The target was the DUF982 domain-containing protein from Agaricicola taiwanensis: MDTKPFRDVTLQTRQIGRYLVIADTVRALRFLTDEWPGEQTDERQAAELICREVLEGKEPPELARLALVHAAKASGVFIADDPRPRR

The starting antibody Fv, numbered sequentially along each chain, was: VH: EVQLLESGGGLVQPGGSLRLSCAASGFTIDDHNMAWVRQAPGKGLEWVSLLIKGFNKQYYADSVKGRFTISRDNSKNTLFLQMNRLRVEDTAVYFCVRRKFSSKDGSALWGRGTLVTVSS VL: DIQMTQSPSTLSASVGDRVTMTCRASQTIGNNVAWYQQKPGKAPKLLIYQASNLQSGIPSRFSGSGSGTEFTLTISSLQPDDVATYYCQQSRRLYTFGLGTKVEIK

Modelled complex:
């Protein structure tokens, strides 16, 4: 299955030191539909639709990434720099 | 001071076209998600179209897809709804709506509406 | 499209009565329901979001409940100012409004 990967999006959760890393469209779609933090926004609606269009091959994966970032900002979810430079 | 004012409604025959305008004042229209919602006389509300800021995506209700186009002109701070191949069922008051930025921003801003009547 | 079926279409009650109205979704939508109040000649006003959260500035006599496919708006003690039409709206997949419940005072 082609998960339609994209450059990582790292979300800083409400728990200090906890991060959620999303790096493909399948994982983004699951987050948007099943794990969304309770606030309904137009950006989440659009991001879900865009992710489905990407998985259908109708849009590039970078659009799913952009839409996820916009949805996260609209819901007050902080986008962090990627902490992954080393383990 | 912050308001939306719709215009361009009127009487049109089936198959005709109209272009609705929504002039924004007190804020920059490009900074917000914008929508059109309609209400047939004596009937309920129906979502028509959504314009999402930031990535050029427009969404439409199935009843109008392919016939209506939402757009904006930032130089005029104005939202548009181009309505083609109009049907009697499109008869309604059309509201311009500024969508809230997040669920915590309170209520959306609505215009006063403009009446579109599609009749032979 | 997700359809929203509201009932009753008209509700008549006395000042002080507890009134309830319902909305059913054609498929499961979680808590993605809002309730709006609309008076003639006015734009709709948001009352409840995410099925049960009271919007800021709305009197506490309004409450919402439900999840999945079944949702209820309740006014615990009907006031004259509450005469209006009430709409549910799903937001799980774009947006769909119910046809409304018109609330009247006997």
């Amino acid at each position: 299955m082609d998960t339609k990967p994209f450059r990582d999006v790292t979300l800083q959760t409400r728990q200090i030191g906890r991060y959620l890393v999303i790096a493909d469209t399948v994982r983004a779609l699951r987050f948007l539909t099943d794990e969304w933090p309770g606030e309904q926004t137009d950006e989440r609606q659009a991001a879900e639709l865009i992710c489905r269009e990407v998985l259908e091959g109708k849009e590039p994966p970078e659009l799913a990434r952009l839409a996820l970032v916009h949805a996260a900002k609209a819901s007050g979810v902080f986008i962090a720099d990627d902490p992954r430079p080393r383990r | 001071e912050v308001q939306l004012l719709e215009s361009g409604g009127g009487l049109v025959q089936p198959g005709g076209s109209l272009r609705l305008s929504c002039a924004a004042s007190g804020f920059t229209i490009d900074d917000h998600n914008m929508a059109w919602v309609r209400q047939a006389p004596g009937k309920g509300l129906e979502w028509v179209s959504l314009l999402i800021k930031g990535f050029n995506k427009q969404y439409y209700a199935d009843s109008v897809k392919g016939r209506f186009t939402i757009s904006r002109d930032n130089s005029k701070n104005t939202l548009f709804l181009q309505m083609n191949r109009l049907r009697v069922e499109d008869t309604a008051v059309y509201f311009c709506v500024r969508r809230k930025f997040s669920s915590k921003d309170g209520s959306a801003l609505w215009g006063r509406g403009t009446l579109v009547t599609v009749s032979s | 499209d997700i359809q929203m079926t509201q009932s009753p279409s008209t509700l008549s009650a006395s000042v002080g009565d507890r009134v309830t109205m319902t909305c059913r979704a054609s498929q499961t939508i979680g808590n993605n329901v809002a309730w709006y109040q609309q008076k003639p000649g006015k734009a709709p006003k948001l009352l409840i979001y995410q099925a049960s959260n009271l919007q800021s500035g709305i009197p506490s006599r309004f409450s919402g409940s439900g999840s999945g496919t079944e949702f209820t708006l309740t006014i615990s003690s009907l006031q004259p100012d509450d005469v209006a039409t009430y709409y549910c709206q799903q937001s799980r997949r774009l947006y769909t409004f119910g046809l409304g419940t018109k609330v009247e005072i006997k």

Every structure and change in binding here was predicted by computation, not measured.

## Mutant 1

We began with heavy-chain G54→D/F55→Y. G54 grazed target L66 and H70, while F55 rested against I50, L66, A67 and H70. In this model, the pair appeared to leave binding no better or worse. Y55 added a hydrogen bond to target H70, but D54 sat near the acidic E43, perhaps cancelling any benefit. The starting design remained the current lead.

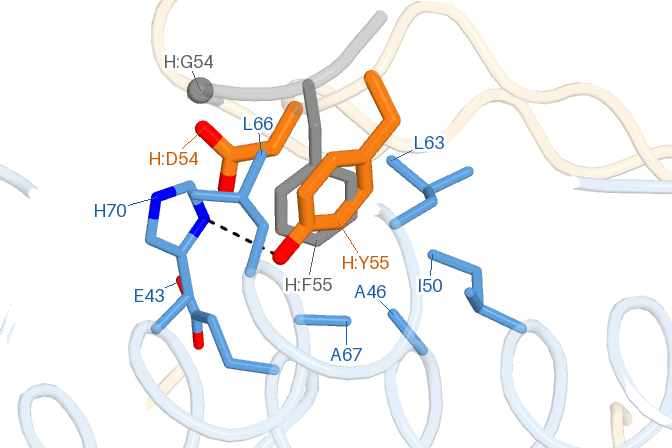
Heavy-chain G54→D/F55→Y near target E43, I50 and H70, with old side chains gray, new ones orange and target residues blue. Here and below, any dashes link polar atoms that lie close in one sampled model; the discussion ignores those that don't recur across predictions.

## Mutant 2

Next came light-chain S91→D/Y95→W. S91's backbone hydrogen-bonded to target Q45; Y95 touched Q45 and bonded to D42. Predicted potency roughly matched the current lead's. D91 kept the backbone bond and W95 had no lasting contact, suggesting that the tyrosine's contacts were dispensable or compensated elsewhere.

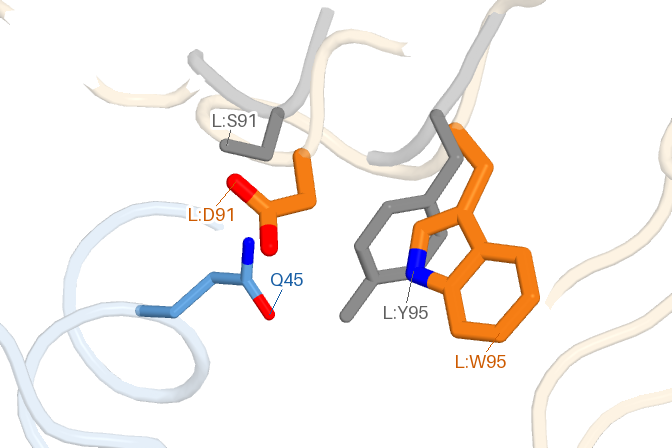
Light-chain S91→D/Y95→W near target Q45, with the old binder overlaid on the new pose.

## Mutant 3

Light-chain S91→Q/L94→I changed two residues whose backbones bonded to target Q45; L94 also leaned on L49. Computed affinity held steady. Q91 kept its bond and I94 still covered target L49, as one might expect of a similar hydrophobic side chain.

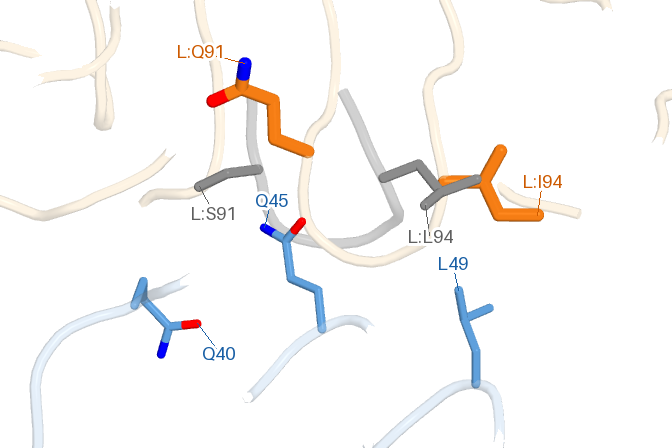
Light-chain S91→Q/L94→I beside target Q40, Q45 and L49.

## Mutant 4

Light-chain N32→F/S91→I replaced hydrogen-bond partners of target Q40 and Q45, respectively. Modelled binding appeared essentially unchanged. F32 lay against target Q40 and R44, possibly trading a bond for packing, while I91's backbone still held Q45.

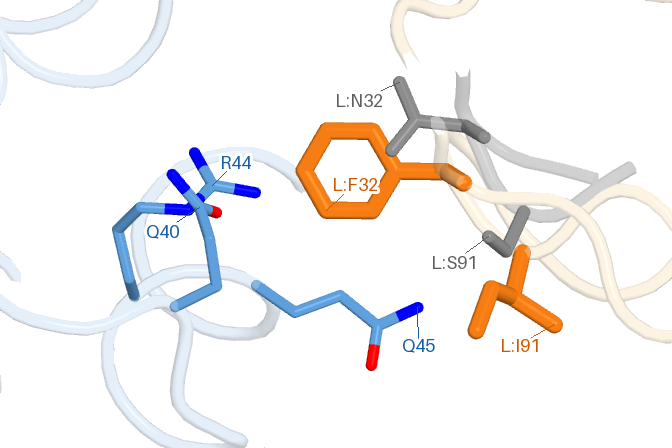
Light-chain N32→F/S91→I near target Q40, R44 and Q45, with the old binder overlaid on the new pose.

## Mutant 5

Heavy-chain N33→A/light-chain R92→G trimmed two side chains. N33 had hydrogen-bonded to target E43. R92 had a salt bridge to E48 and a backbone bond to R44, though its charge lay near R44 and R52. The pair was predicted to render the binder far less potent. No reliable complex emerged, so contacts could not tell us which mutation mattered.

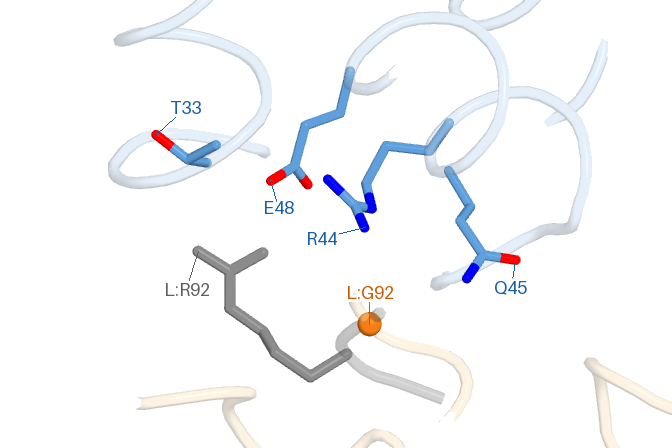
Light-chain R92→G with target T33, R44, Q45 and E48.

## Mutant 6

Before heavy-chain R99→N/light-chain L94→K, the arginine formed a salt bridge with target D42, and the leucine met Q45 and L49. With these mutations, predicted affinity fell. Both new residues only brushed the target, so losing the charge pair, the hydrophobic contact or both was a plausible cause.

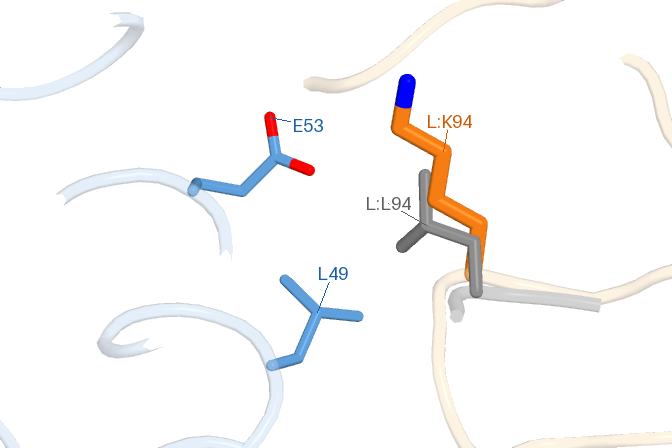
Light-chain L94→K near target L49 and E53, with the old binder overlaid on the new pose.

## Mutant 7

Heavy-chain N33→K/S103→T altered residues hydrogen-bonded to target E43 and E39, respectively. In the model, this left the antibody far worse at binding, with no dependable placement. Lysine might seem a natural partner for glutamate, but perhaps it did not fit; the threonine could also have been responsible.

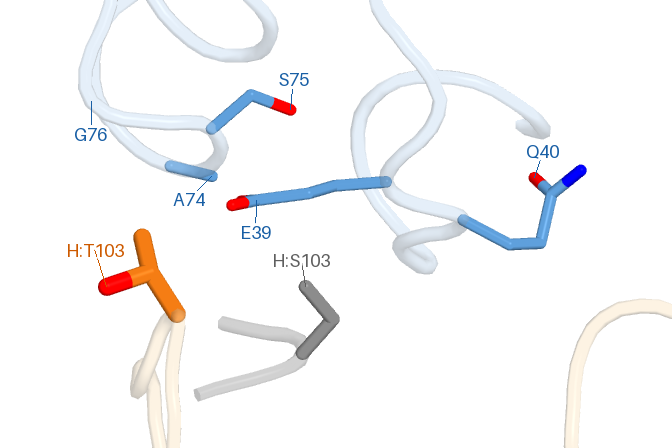
Heavy-chain S103→T near target E39 and Q40, with the mutant overlaid on the earlier pose.

## Mutant 8

Heavy-chain L50→N/light-chain R93→Y took us to the margins: L50 had no stable contact, and R93 skimmed target Q45. Expected potency stayed about equal. Y93 settled against target L49, apparently to little net effect, and N50 remained unengaged.

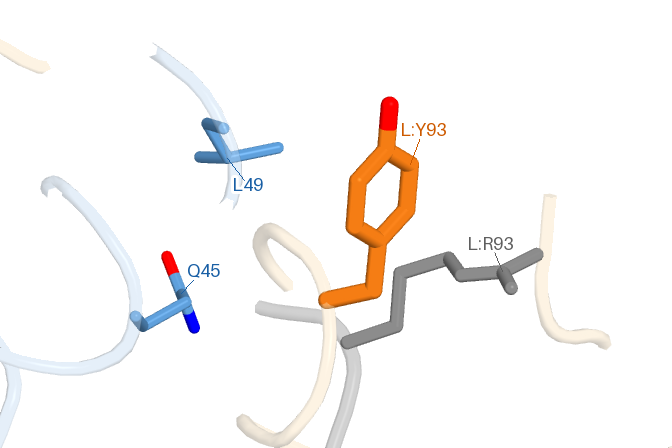
Light-chain R93→Y beside target Q45 and L49.

## Mutant 9

Heavy-chain G54→D/light-chain R92→I was again built on the starting design. Recall that G54 grazed target L66 and H70, while R92 paired with E48 near R44 and R52. Predicted affinity rose, and this became the current lead.

D54 touched and hydrogen-bonded to target H70. I92 kept the backbone bond to R44 without bringing a positive charge near the target's arginines. Relieved repulsion was a plausible reason, especially since G54→D had accompanied no gain earlier, but neither mutation was tried alone.

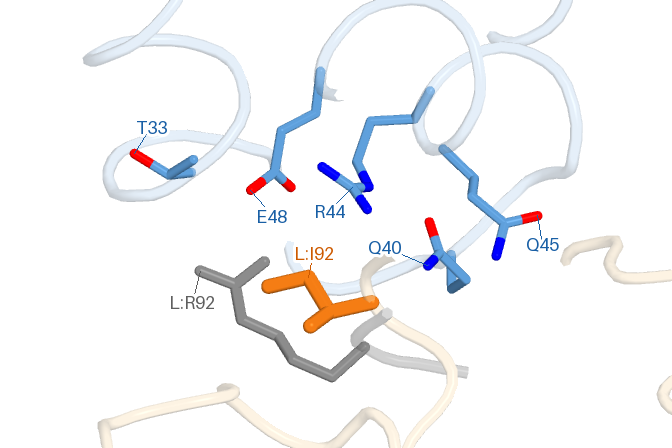
Light-chain R92→I among target T33, R44, Q45 and E48.

## Mutant 10

Light-chain R93→G came alone. In the current lead, R93 lay against target E48, L49 and R52, formed a salt bridge with E48, and bonded to Q45 through its backbone. Modelled binding improved, and the mutation was carried forward.

G93 kept just the backbone bond, while heavy-chain N33 gained hydrogen bonds to target D42. Removing a positive charge beside target R52, or freeing the loop, may have let the interface settle.

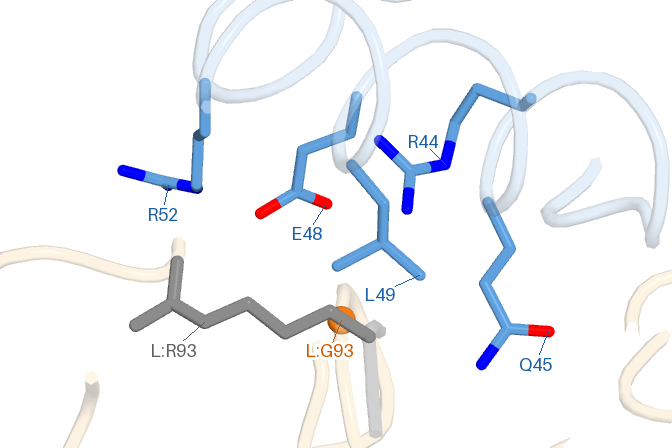
Light-chain R93→G beside target Q45, E48, L49 and R52.

## Mutant 11

Heavy-chain R99→Q/light-chain L94→P replaced residues now resting on target Q45 and L49, respectively. The result was predicted to be less potent than the current lead. Both replacements made only glancing contact, and heavy-chain N33 lost its hold on target D42, suggesting that the disturbance had spread.

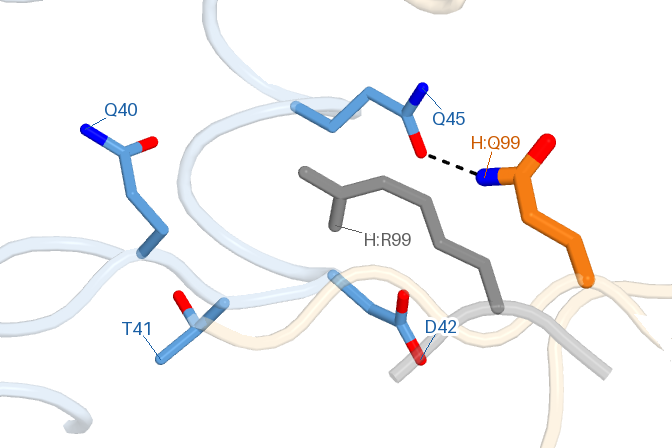
Heavy-chain R99→Q near target Q40, D42 and Q45.

## Mutant 12

Then came heavy-chain F55→Y/light-chain N32→W. F55 occupied the target patch of I50, L63, L66, A67 and H70, whereas N32 touched only Q40. Computed affinity rose, making this the current lead.

Y55 retained the hydrophobic patch and hydrogen-bonded to target H70, as heavy-chain D54 lost its own bond there. W32 spread across target T33, W36, E39, Q40 and R44, and bonded to T33's backbone. That broad ring offered a likely explanation, although its contribution was not separated from the tyrosine's.

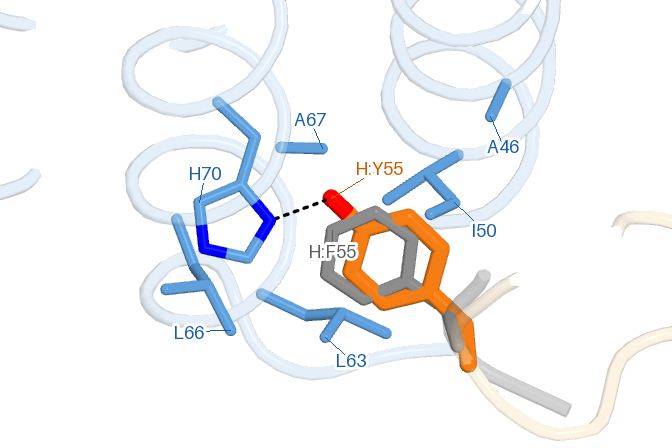
Heavy-chain F55→Y among target A46, I50, L63, L66, A67 and H70.

## Mutant 13

Heavy-chain L50→I/light-chain I29→L exchanged isomers. L50 by now pressed on target Q45, and I29 grazed T33. In this model, the pair appeared to weaken binding. Both contacts faded, and light-chain W32 lost its packing against target T33, so side-chain branching seemed to matter.

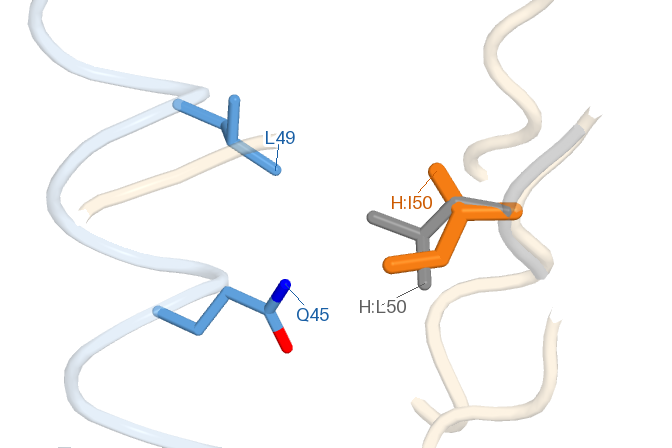
Heavy-chain L50→I beside target Q45 and L49.

## Mutant 14

Heavy-chain Y59→R/light-chain I29→S replaced a tyrosine that lay on target L49 and hydrogen-bonded to E53, plus that same isoleucine near T33. Predicted potency dropped far below the current lead's. R59 gained a salt bridge to target E53 but lacked the ring's packing, and light-chain W32 again lost packing on T33. The charge pair apparently could not repay those losses.

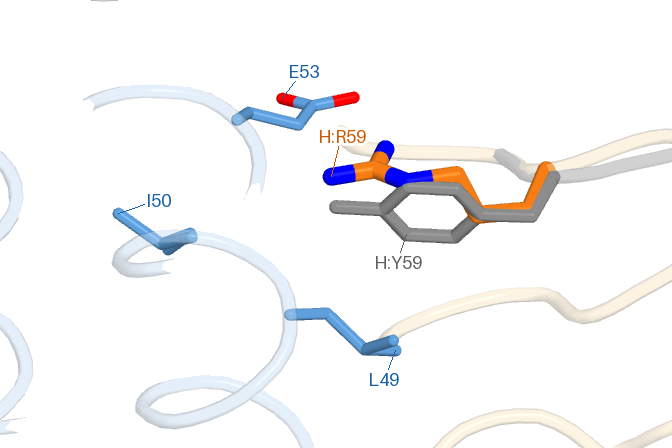
Heavy-chain Y59→R near target L49, I50 and E53.

## Mutant 15

Heavy-chain K57→I changed a lysine that rested on target I50 and formed salt bridges with E53 and E59. Through this one mutation, predicted affinity fell sharply, and the binder could not be placed reliably. The likely reason was that isoleucine offered those glutamates no positive charge.

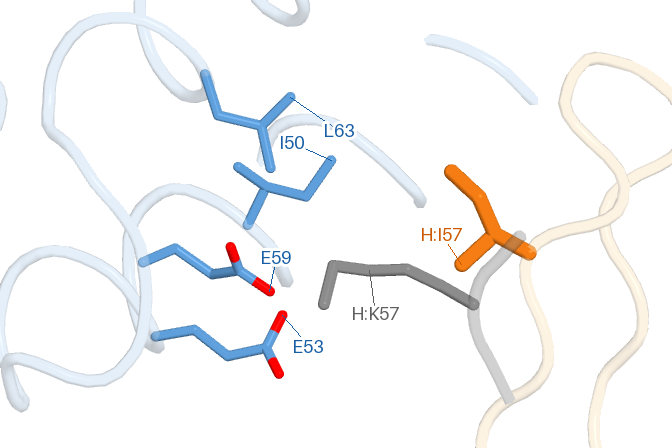
Heavy-chain K57→I near target I50, E53 and E59, with the mutant overlaid on the earlier pose.

## The design and its lessons

Mutant 12 was the best overall, with far better predicted binding than the start. It carried heavy-chain G54→D/F55→Y and light-chain N32→W/R92→I/R93→G.

Its sequence was: VH: EVQLLESGGGLVQPGGSLRLSCAASGFTIDDHNMAWVRQAPGKGLEWVSLLIKDYNKQYYADSVKGRFTISRDNSKNTLFLQMNRLRVEDTAVYFCVRRKFSSKDGSALWGRGTLVTVSS VL: DIQMTQSPSTLSASVGDRVTMTCRASQTIGNWVAWYQQKPGKAPKLLIYQASNLQSGIPSRFSGSGSGTEFTLTISSLQPDDVATYYCQQSIGLYTFGLGTKVEIK

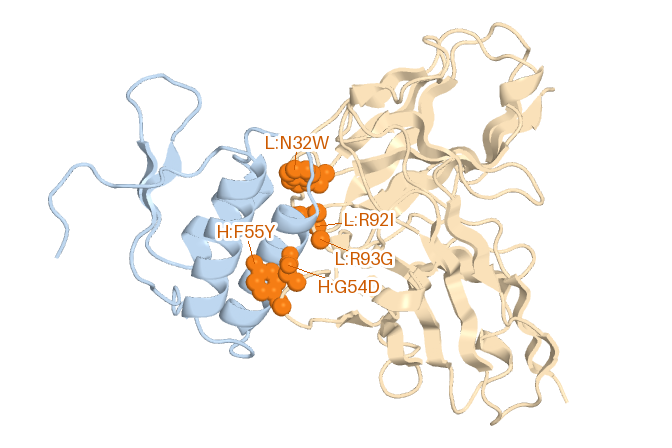
The whole final complex, with the target pale blue, the binder pale orange and side chains changed from the start as orange spheres.

So what did this target want? On the heavy chain, the predictions favored a positive charge at 57, facing target E53 and E59, flanked by aromatics: position 55 on the hydrophobic patch around I50 and L66, and position 59 on L49. They also favored keeping the small, polar N33 near target D42, though it was only ever changed alongside another residue.

On the light chain, they favored a broad, hydrogen-bonding ring at 32, uncharged isoleucine at 92 and glycine at 93 near target R44 and R52, and leucine or isoleucine at 94 against target L49. Position 91 worked through its backbone and tolerated varied side chains.

The predictions argued most directly against removing heavy-chain K57's charge or keeping arginine at light-chain 93 beside target R52. Paired mutations also cautioned against disturbing heavy-chain L50 and R99 or light-chain I29, and against giving up aromatic packing for a salt bridge.